# Nanobody variants against a bacterial polyketide cyclase family protein

The target was a bacterial protein of the polyketide cyclase / dehydrase and lipid transport family.

Target sequence: MTTIVRECVLDTSAADAWAVLRDPLGAGRAFAGVLVDVRLDGDVRHVTFAGGNLVQERIVAIDDARMRIAYTVVGGRFSHHHASMQVVPAADDRCRFVWISDFLPDELRSFAEPLVDAGCAAIVRNLRR

Starting nanobody: EVQLVESGGGVVQPGGSLRLSCAASGFTLEYNIMYWYRQAAGIERELIASIFLLDVKKYVDSVKGRFTISRDNSENTMYLQMNSLRAEDTGLYYCAKGRGSLTDLFTGSPTYDYWGQGTLVTVSS

Backbone model:
């Protein structure tokens, strides 16, 4: 069982961060630099990574009360994947971005972890006042 | 064919500096996590630094502040700048392409870690 958890502080309000993230297409702004294109077809988000790889993500839940969006990667070598992004208000009109990814098989951690770390660097840069 | 060729090793006095290079071919270095490892005699290889997208860099504590990983994407080459060298830095230095690139996860066959032959760094008075 593999879980990757990352938290970072965003220099913007929780409401402003959530307004971007609650729209599945908002990933294109939030993760620019790691992603170069985002399209949505029904409940499936098609993301293009720097380097050209195209990945499909099914949107599982959008929860405005918790400011949480959840998705699963479709295909590839994951036998199971579920991830969520949540925004939590913090002091000084900032927020915490909480990203949790659960997947199998465990061997994919060495691949997924650098992408999650790059994503955290991207959202900190991109979602700021 | 993936190839990694290290260079820049040599003999240096304590406190000195060296710059190692890792020329990559057969893949785009920028889109893969890249590592520097070192191996002293009788010890397992030690991961010492990594670099990935958006210049996300990580270092082992023993080299923080002394070593800097970098890359030149136009030359498809990674570097390790080593300053304030100590006797315990002596060893064979390898660059490596990590498993689990985007290609490996979504489009391709499983890949193994790819390693160069290494470049020797000797720190002695």

All structures and binding changes described here were computed from modelled interfaces, and none was measured.

## The CDR loops and the target's nonpolar surface

Swapped into the starting design, L102H sharply impaired predicted binding. L102, in the binder's CDR3, had rested against target F49, N53 and L115, whereas the histidine candidate could not be placed reliably. Histidine is flatter and more polar than leucine, so it probably made a poor partner for this largely greasy patch.

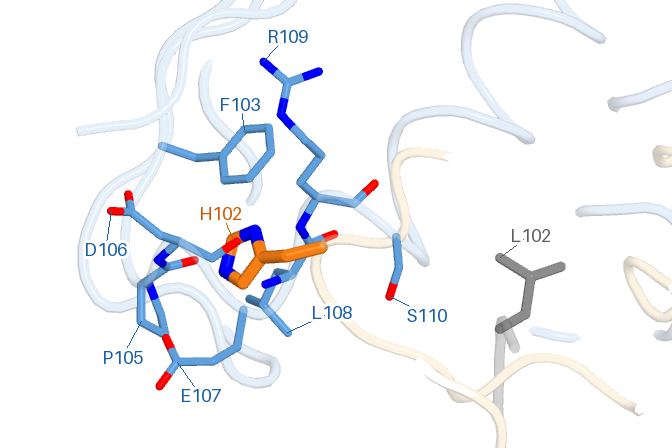
L102H laid onto the earlier pose near target F103, P105, L108 and R109, with the old side chain gray, the new one orange and target residues blue. Each close-up shows one of several predicted models, with close polar atoms joined by dashes; a bond that most other predictions lack is treated as absent in the text.

The next candidate carried I33L+G108L, and the outcome was a steep decline in predicted binding. Binder I33 in CDR1 had contacted target P114, while G108 in CDR3 only grazed target R77. The candidate gave no dependable pose. A change in branching or the loss of glycine's flexibility could have disturbed the loops, but the pair did not separate those possibilities.

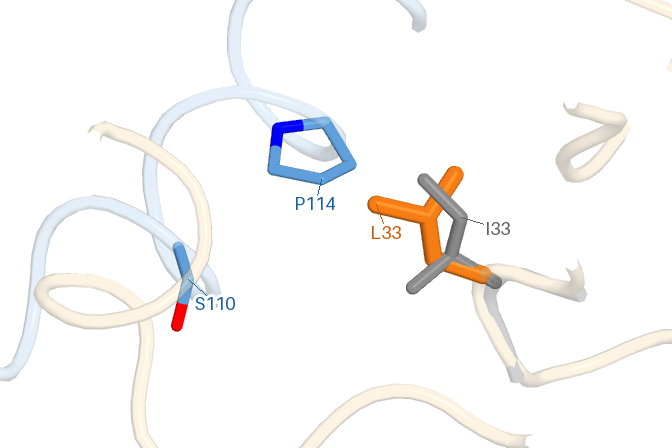
I33L overlaid on the earlier pose, with target S110 and P114.

Under L54G+R99K, computed affinity fell a long way. L54 in the binder's CDR2 had covered target G33, V34, A121 and A122, and R99 in CDR3 had just brushed target S110 and F111. No convincing complex emerged afterward. Removing a leucine that fitted over small nonpolar residues looked more costly than trading one positive side chain for another, though neither swap was tested alone.

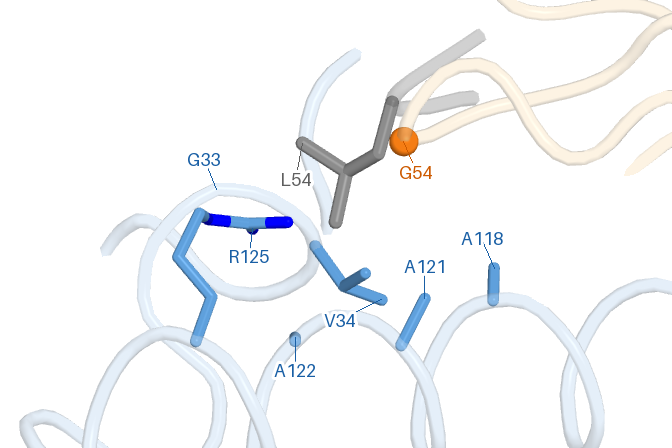
L54G beside target G33, V34, A121 and A122.

R99Y+P110Y was predicted to be a strongly affinity-reducing change. Both CDR3 residues had been peripheral, with R99 skimming target S110 and F111, and P110 skimming target R77. The new binding arrangement was uncertain, and such light contacts did not explain so large a loss.

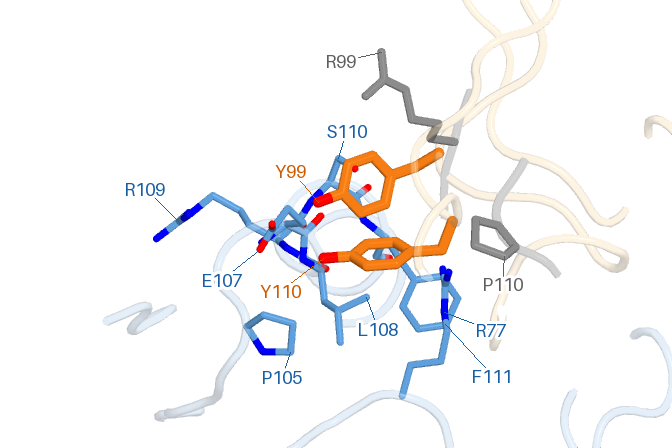
R99Y+P110Y overlaid on the earlier pose, with target R77, S110 and F111.

Introduced into the baseline, still the starting design, K58Y impaired modelled binding. This CDR2 lysine had formed a salt bridge with target D117 while sitting near the like-charged target R6. Tyrosine would remove both the attraction and the repulsion, so the result suggested that the attraction mattered more. There was no trustworthy pose to check that against.

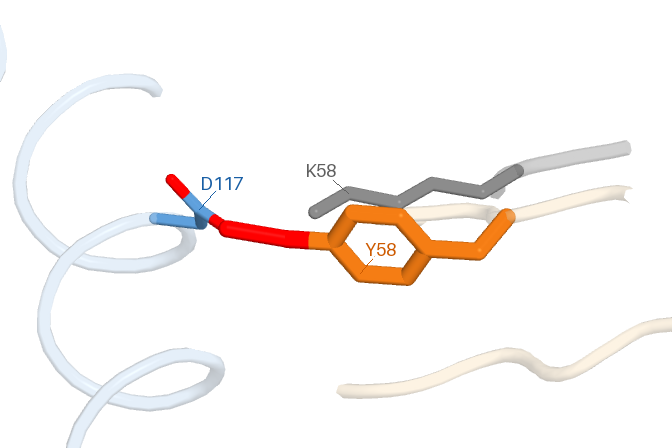
K58Y beside target D117.

## CDR3 beside target R77 and F111

The binder next received D104S+P110L, and the outcome for predicted binding was an improvement. D104 had made a backbone hydrogen bond to target R77, whereas S104 lay against target F111. Where P110 had hardly reached R77, L110 leaned on both R77 and F111, and binder G108 picked up a backbone hydrogen bond to R77.

Leucine suits both an aromatic ring and the hydrocarbon stem of an arginine, and a neutral serine may have been easier than aspartate to hold beside F111. Either swap could have driven the gain, and both entered the baseline.

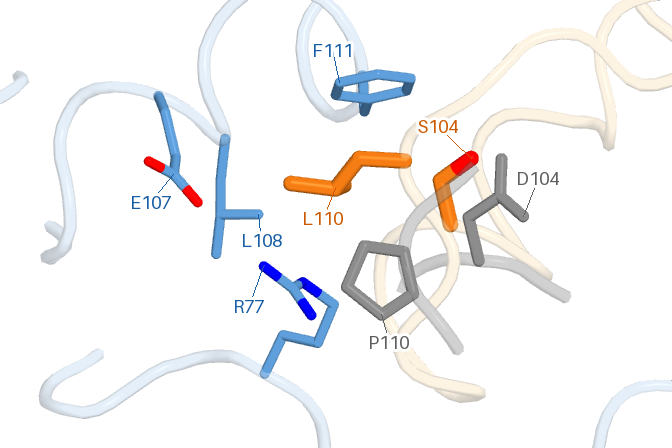
D104S+P110L with target R77, E107, L108 and F111.

## Hydrophobic side chains in CDR2 and CDR3

With L54Q+L102H, expected affinity dropped far below the new baseline. Binder L54 had been touching target A121 and A122, and L102 still met target F49, N53 and L115. Both swaps brought polar groups to mostly nonpolar sites, and the candidate found no clear placement. L102H had already been damaging alone, so the glutamine's share of the loss remained unknown.

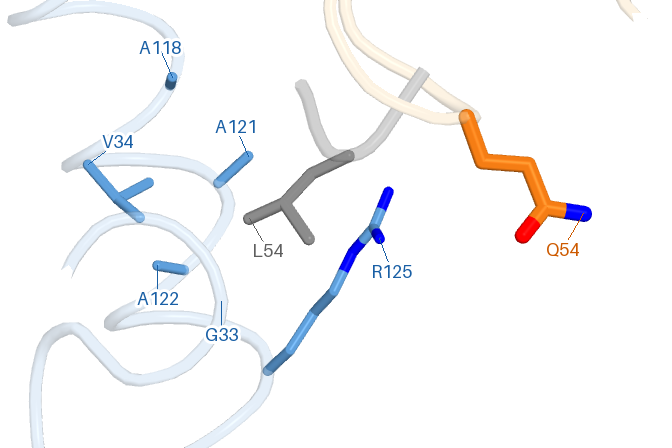
L54Q overlaid on the earlier pose, with target G33, V34, A121 and A122.

For the modelled complex, L105D+L110F was a severely affinity-reducing change. Binder L105 had nestled among target F78, L108, F111 and A112, its backbone hydrogen-bonded to that of target R77. Binder L110 had lain against R77 and F111. The new contacts could not be assigned, but burying a carboxylate among hydrophobic residues is expensive. That seemed the likelier cause, although the larger ring at 110 may have contributed.

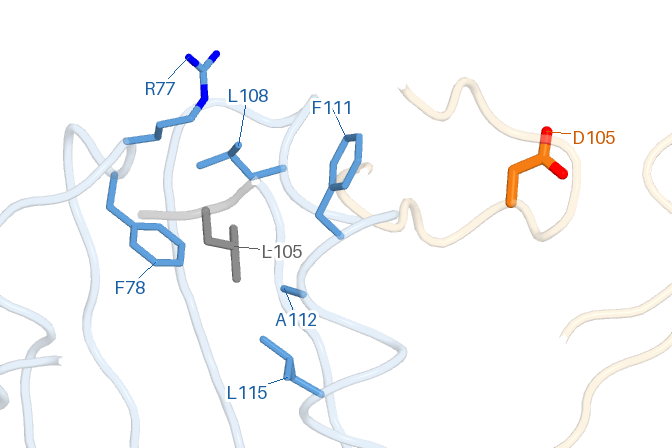
L105D overlaid on the earlier pose, among target F78, L108, F111 and A112.

Swapped into the baseline, L53T greatly weakened predicted binding. This CDR2 leucine had made only glancing contact with target G33, V34, A50 and A118, yet the threonine candidate had no reliable pose. Direct contacts did not account for the size of the effect. Leucine may have supported the shape of CDR2 in a way that the shorter, polar threonine could not.

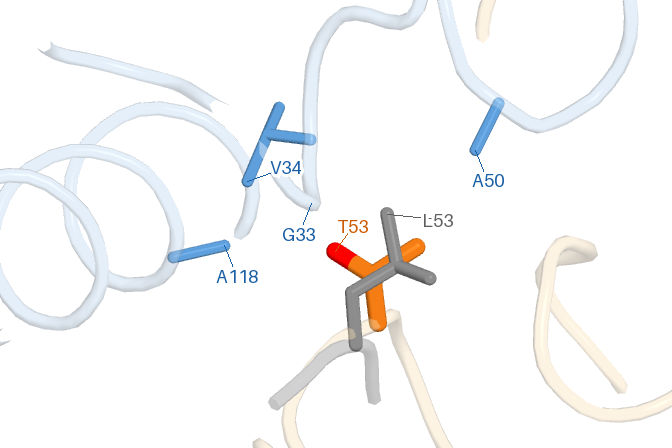
L53T near target G33, V34, A50 and A118.

Another candidate combined L105E+L110I, and the result was a large decline in computed binding. The baseline had L105 in the hydrophobic pocket lined by target F78, L108, F111 and A112, and L110 against target R77 and F111. No credible arrangement replaced this. Since leucine to isoleucine is fairly conservative, and aspartate at 105 had accompanied a similar loss, charge in the pocket was the main suspect.

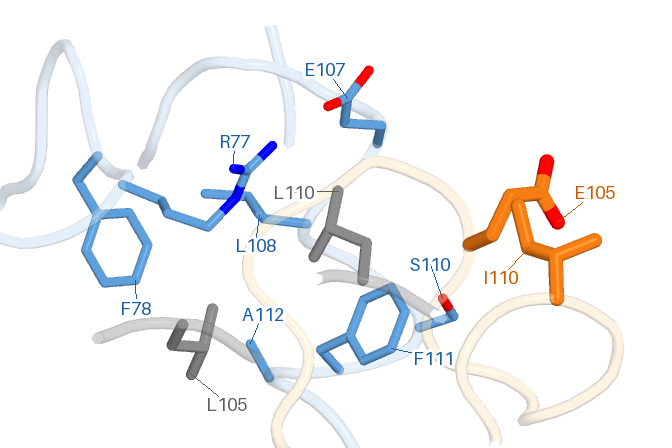
L105E+L110I overlaid on the earlier pose, with target R77, F78, L108 and F111.

Under F52M+S101W, predicted affinity moved steeply downward. F52 in the binder's CDR2 had lain across target P114, L115 and A118 on a helix, while S101 in CDR3 scarcely met target F111. The candidate's pose was unresolved. Flexible methionine may have covered the helix less well than a flat ring, or tryptophan may have crowded CDR3.

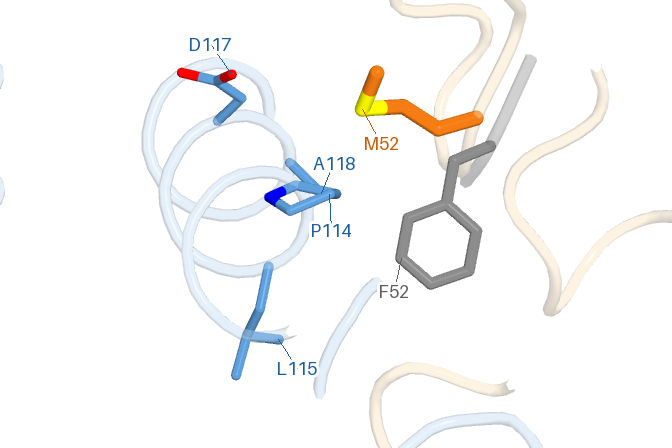
F52M with target P114, L115, D117 and A118.

## Around target P114 and the G76 to F78 loop

I33L+S104Y came out as an affinity-enhancing change in the prediction. Binder L33 met target P114, just as isoleucine had. S104 had reached only target F111, but Y104 spread over target R77, L108 and F111 and hydrogen-bonded to R77. Binder F106 also gained a main-chain hydrogen bond with target G76, while binder L110 lost its packing against R77 and F111.

The ring's broader coverage was a plausible source of the gain, though I33L could not be discounted. Both swaps were carried forward.

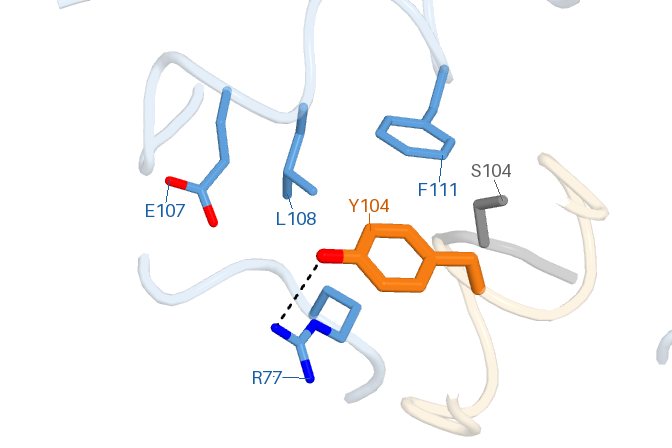
S104Y with target R77, E107, L108 and F111.

Added to that baseline, G108L boosted predicted binding and was kept. The glycine had only grazed target G76 and R77, whereas the leucine settled against R77. Binder Y104 and S109 gained backbone hydrogen bonds to R77, and the bond between binder F106 and target G76 disappeared. CDR3 appeared to have closed more snugly around the arginine.

I33L+G108L had fared very badly in the starting design, yet both were now present. The difference lay at binder positions 104 and 110, which suggested that the surrounding loop determined whether the pair could be accommodated.

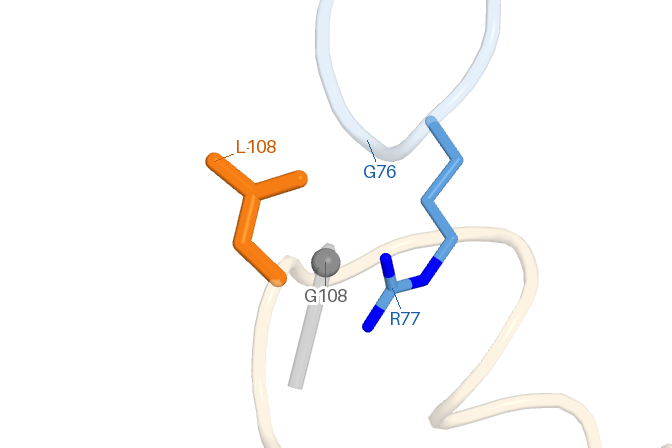
Binder G108L beside target G76 and R77.

## The F78 pocket and neighbouring surfaces

The swap L105I followed, and the outcome for modelled binding was a decline. Isoleucine preserved the main-chain bond with target R77 and the contacts with target F111 and A112, but it gave up target F78 and L108 while picking up L115. Elsewhere, binder L54 lost its packing with target V34, binder V56 lost target A118, and binder T103 lost its hydrogen bond to target N53. Branching closer to the backbone apparently changed how the whole binder sat, even with size and hydrophobicity conserved.

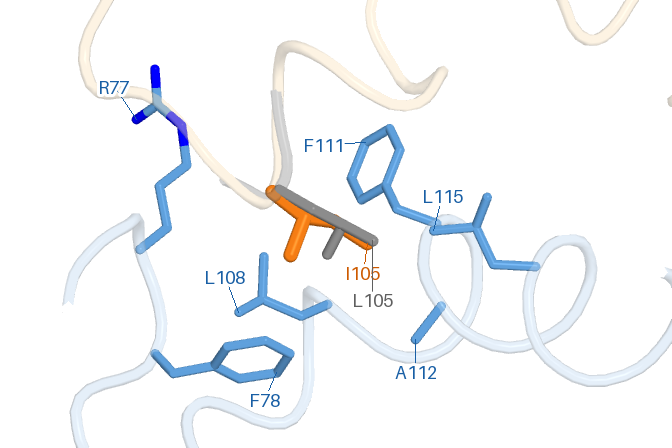
L105I among target F78, L108, F111, A112 and L115.

With V56K+L105V, computed affinity dropped sharply. V56 in the binder's CDR2 had rested on target D117 and A118, and L105 had filled its usual pocket. Lysine might in principle pair with D117, but no dependable pose showed it doing so. Valine branches like isoleucine and is shorter still, so poor pocket filling was a reasonable inference, with the lysine's role left open.

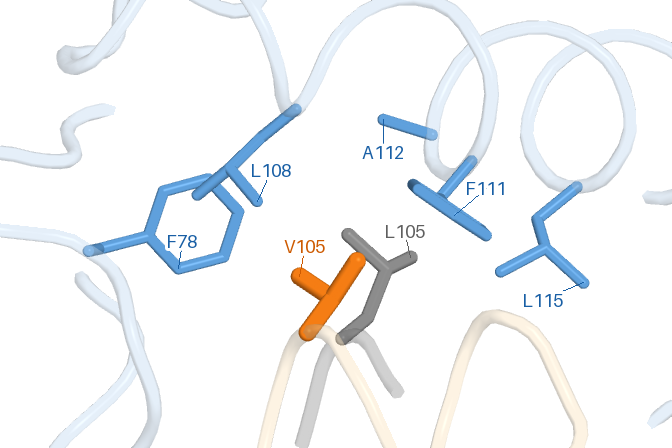
L105V among target F78, L108, F111, A112 and L115.

Y104F was roughly affinity-neutral in the prediction, and the baseline kept its tyrosine. Phenylalanine retained the backbone hydrogen bond to target R77 and the same contacts with target R77, L108 and F111. In this setting the ring seemed to do the work, and the hydroxyl added little.

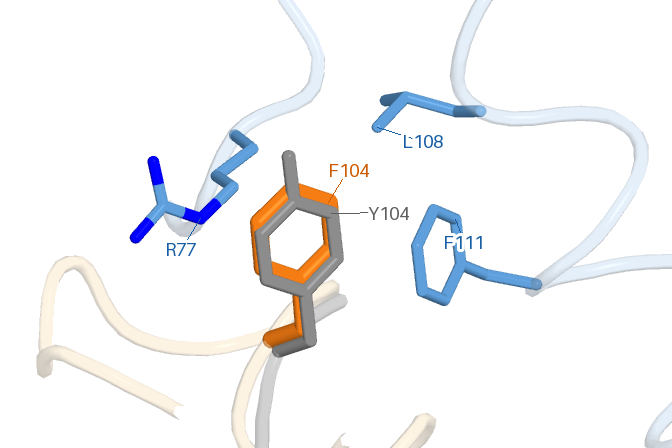
Y104F with target R77, L108 and F111.

Swapped into the baseline, T103P+Y104W impaired predicted binding. Binder T103 had hydrogen-bonded to target N53, whereas proline merely touched it. W104 kept the tyrosine's contacts, and binder F106 regained its main-chain bond with target G76. Proline has no hydrogen-bond donor and restricts the backbone, making it the more obvious suspect, but tryptophan's bulk could also have had a cost.

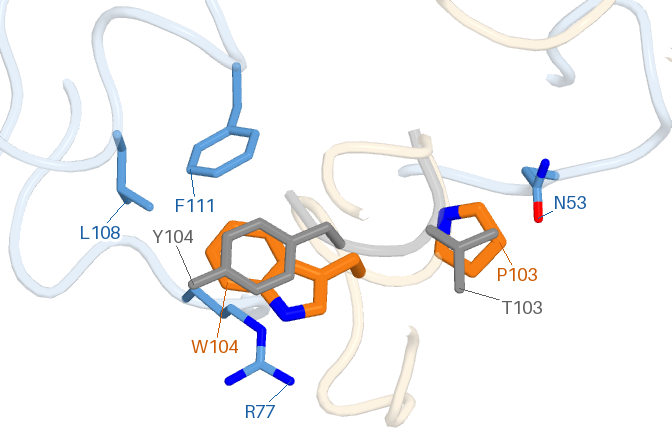
T103P+Y104W with target N53, R77, L108 and F111.

## The interface as a whole

The best design carried I33L+D104Y+G108L+P110L. Its predicted binding was far better than that of the start, with moderate confidence in the modelled interface.

Final nanobody: EVQLVESGGGVVQPGGSLRLSCAASGFTLEYNLMYWYRQAAGIERELIASIFLLDVKKYVDSVKGRFTISRDNSENTMYLQMNSLRAEDTGLYYCAKGRGSLTYLFTLSLTYDYWGQGTLVTVSS

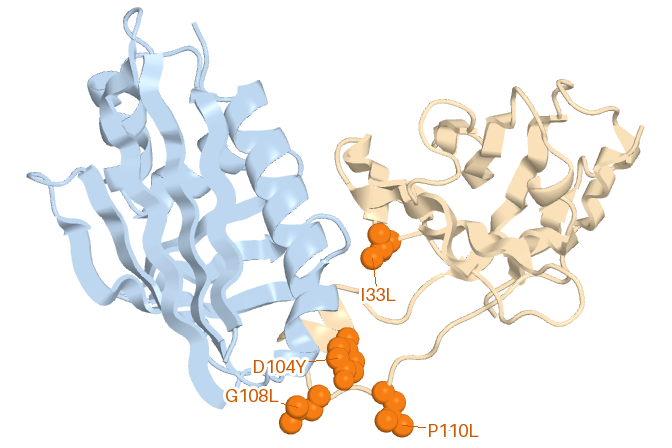
The final complex, with the target pale blue, the binder pale orange and side chains that differ from the start as orange spheres.

The predictions favored a hydrophobic CDR3 with backbone hydrogen bonds to target R77. Binder position 105 preferred leucine for the pocket formed by target F78, L108, F111 and A112, and position 102 preferred leucine over histidine beside target F49 and L115. Binder F106 made broad nonpolar contact nearby but was never varied. Tyrosine or phenylalanine suited position 104, and leucine at binder 108 helped once L33, Y104 and L110 were in place. The best design also kept T103 as a hydrogen-bond partner for target N53.

In CDR2, the predictions favored keeping F52, L53, L54 and V56 against target V34 and the helical stretch from P114 to A122, with binder K58 pairing with target D117. Of these five binder positions, only 53 and 58 were tested singly.

The changes to avoid, on these predictions, were acidic or beta-branched residues at 105, polar replacements for the leucines at 53 and 102, and tyrosine in place of the lysine at 58. Paired swaps gave weaker warnings against glycine or glutamine at 54, proline at 103 and large aromatics at 99, 101 or 110.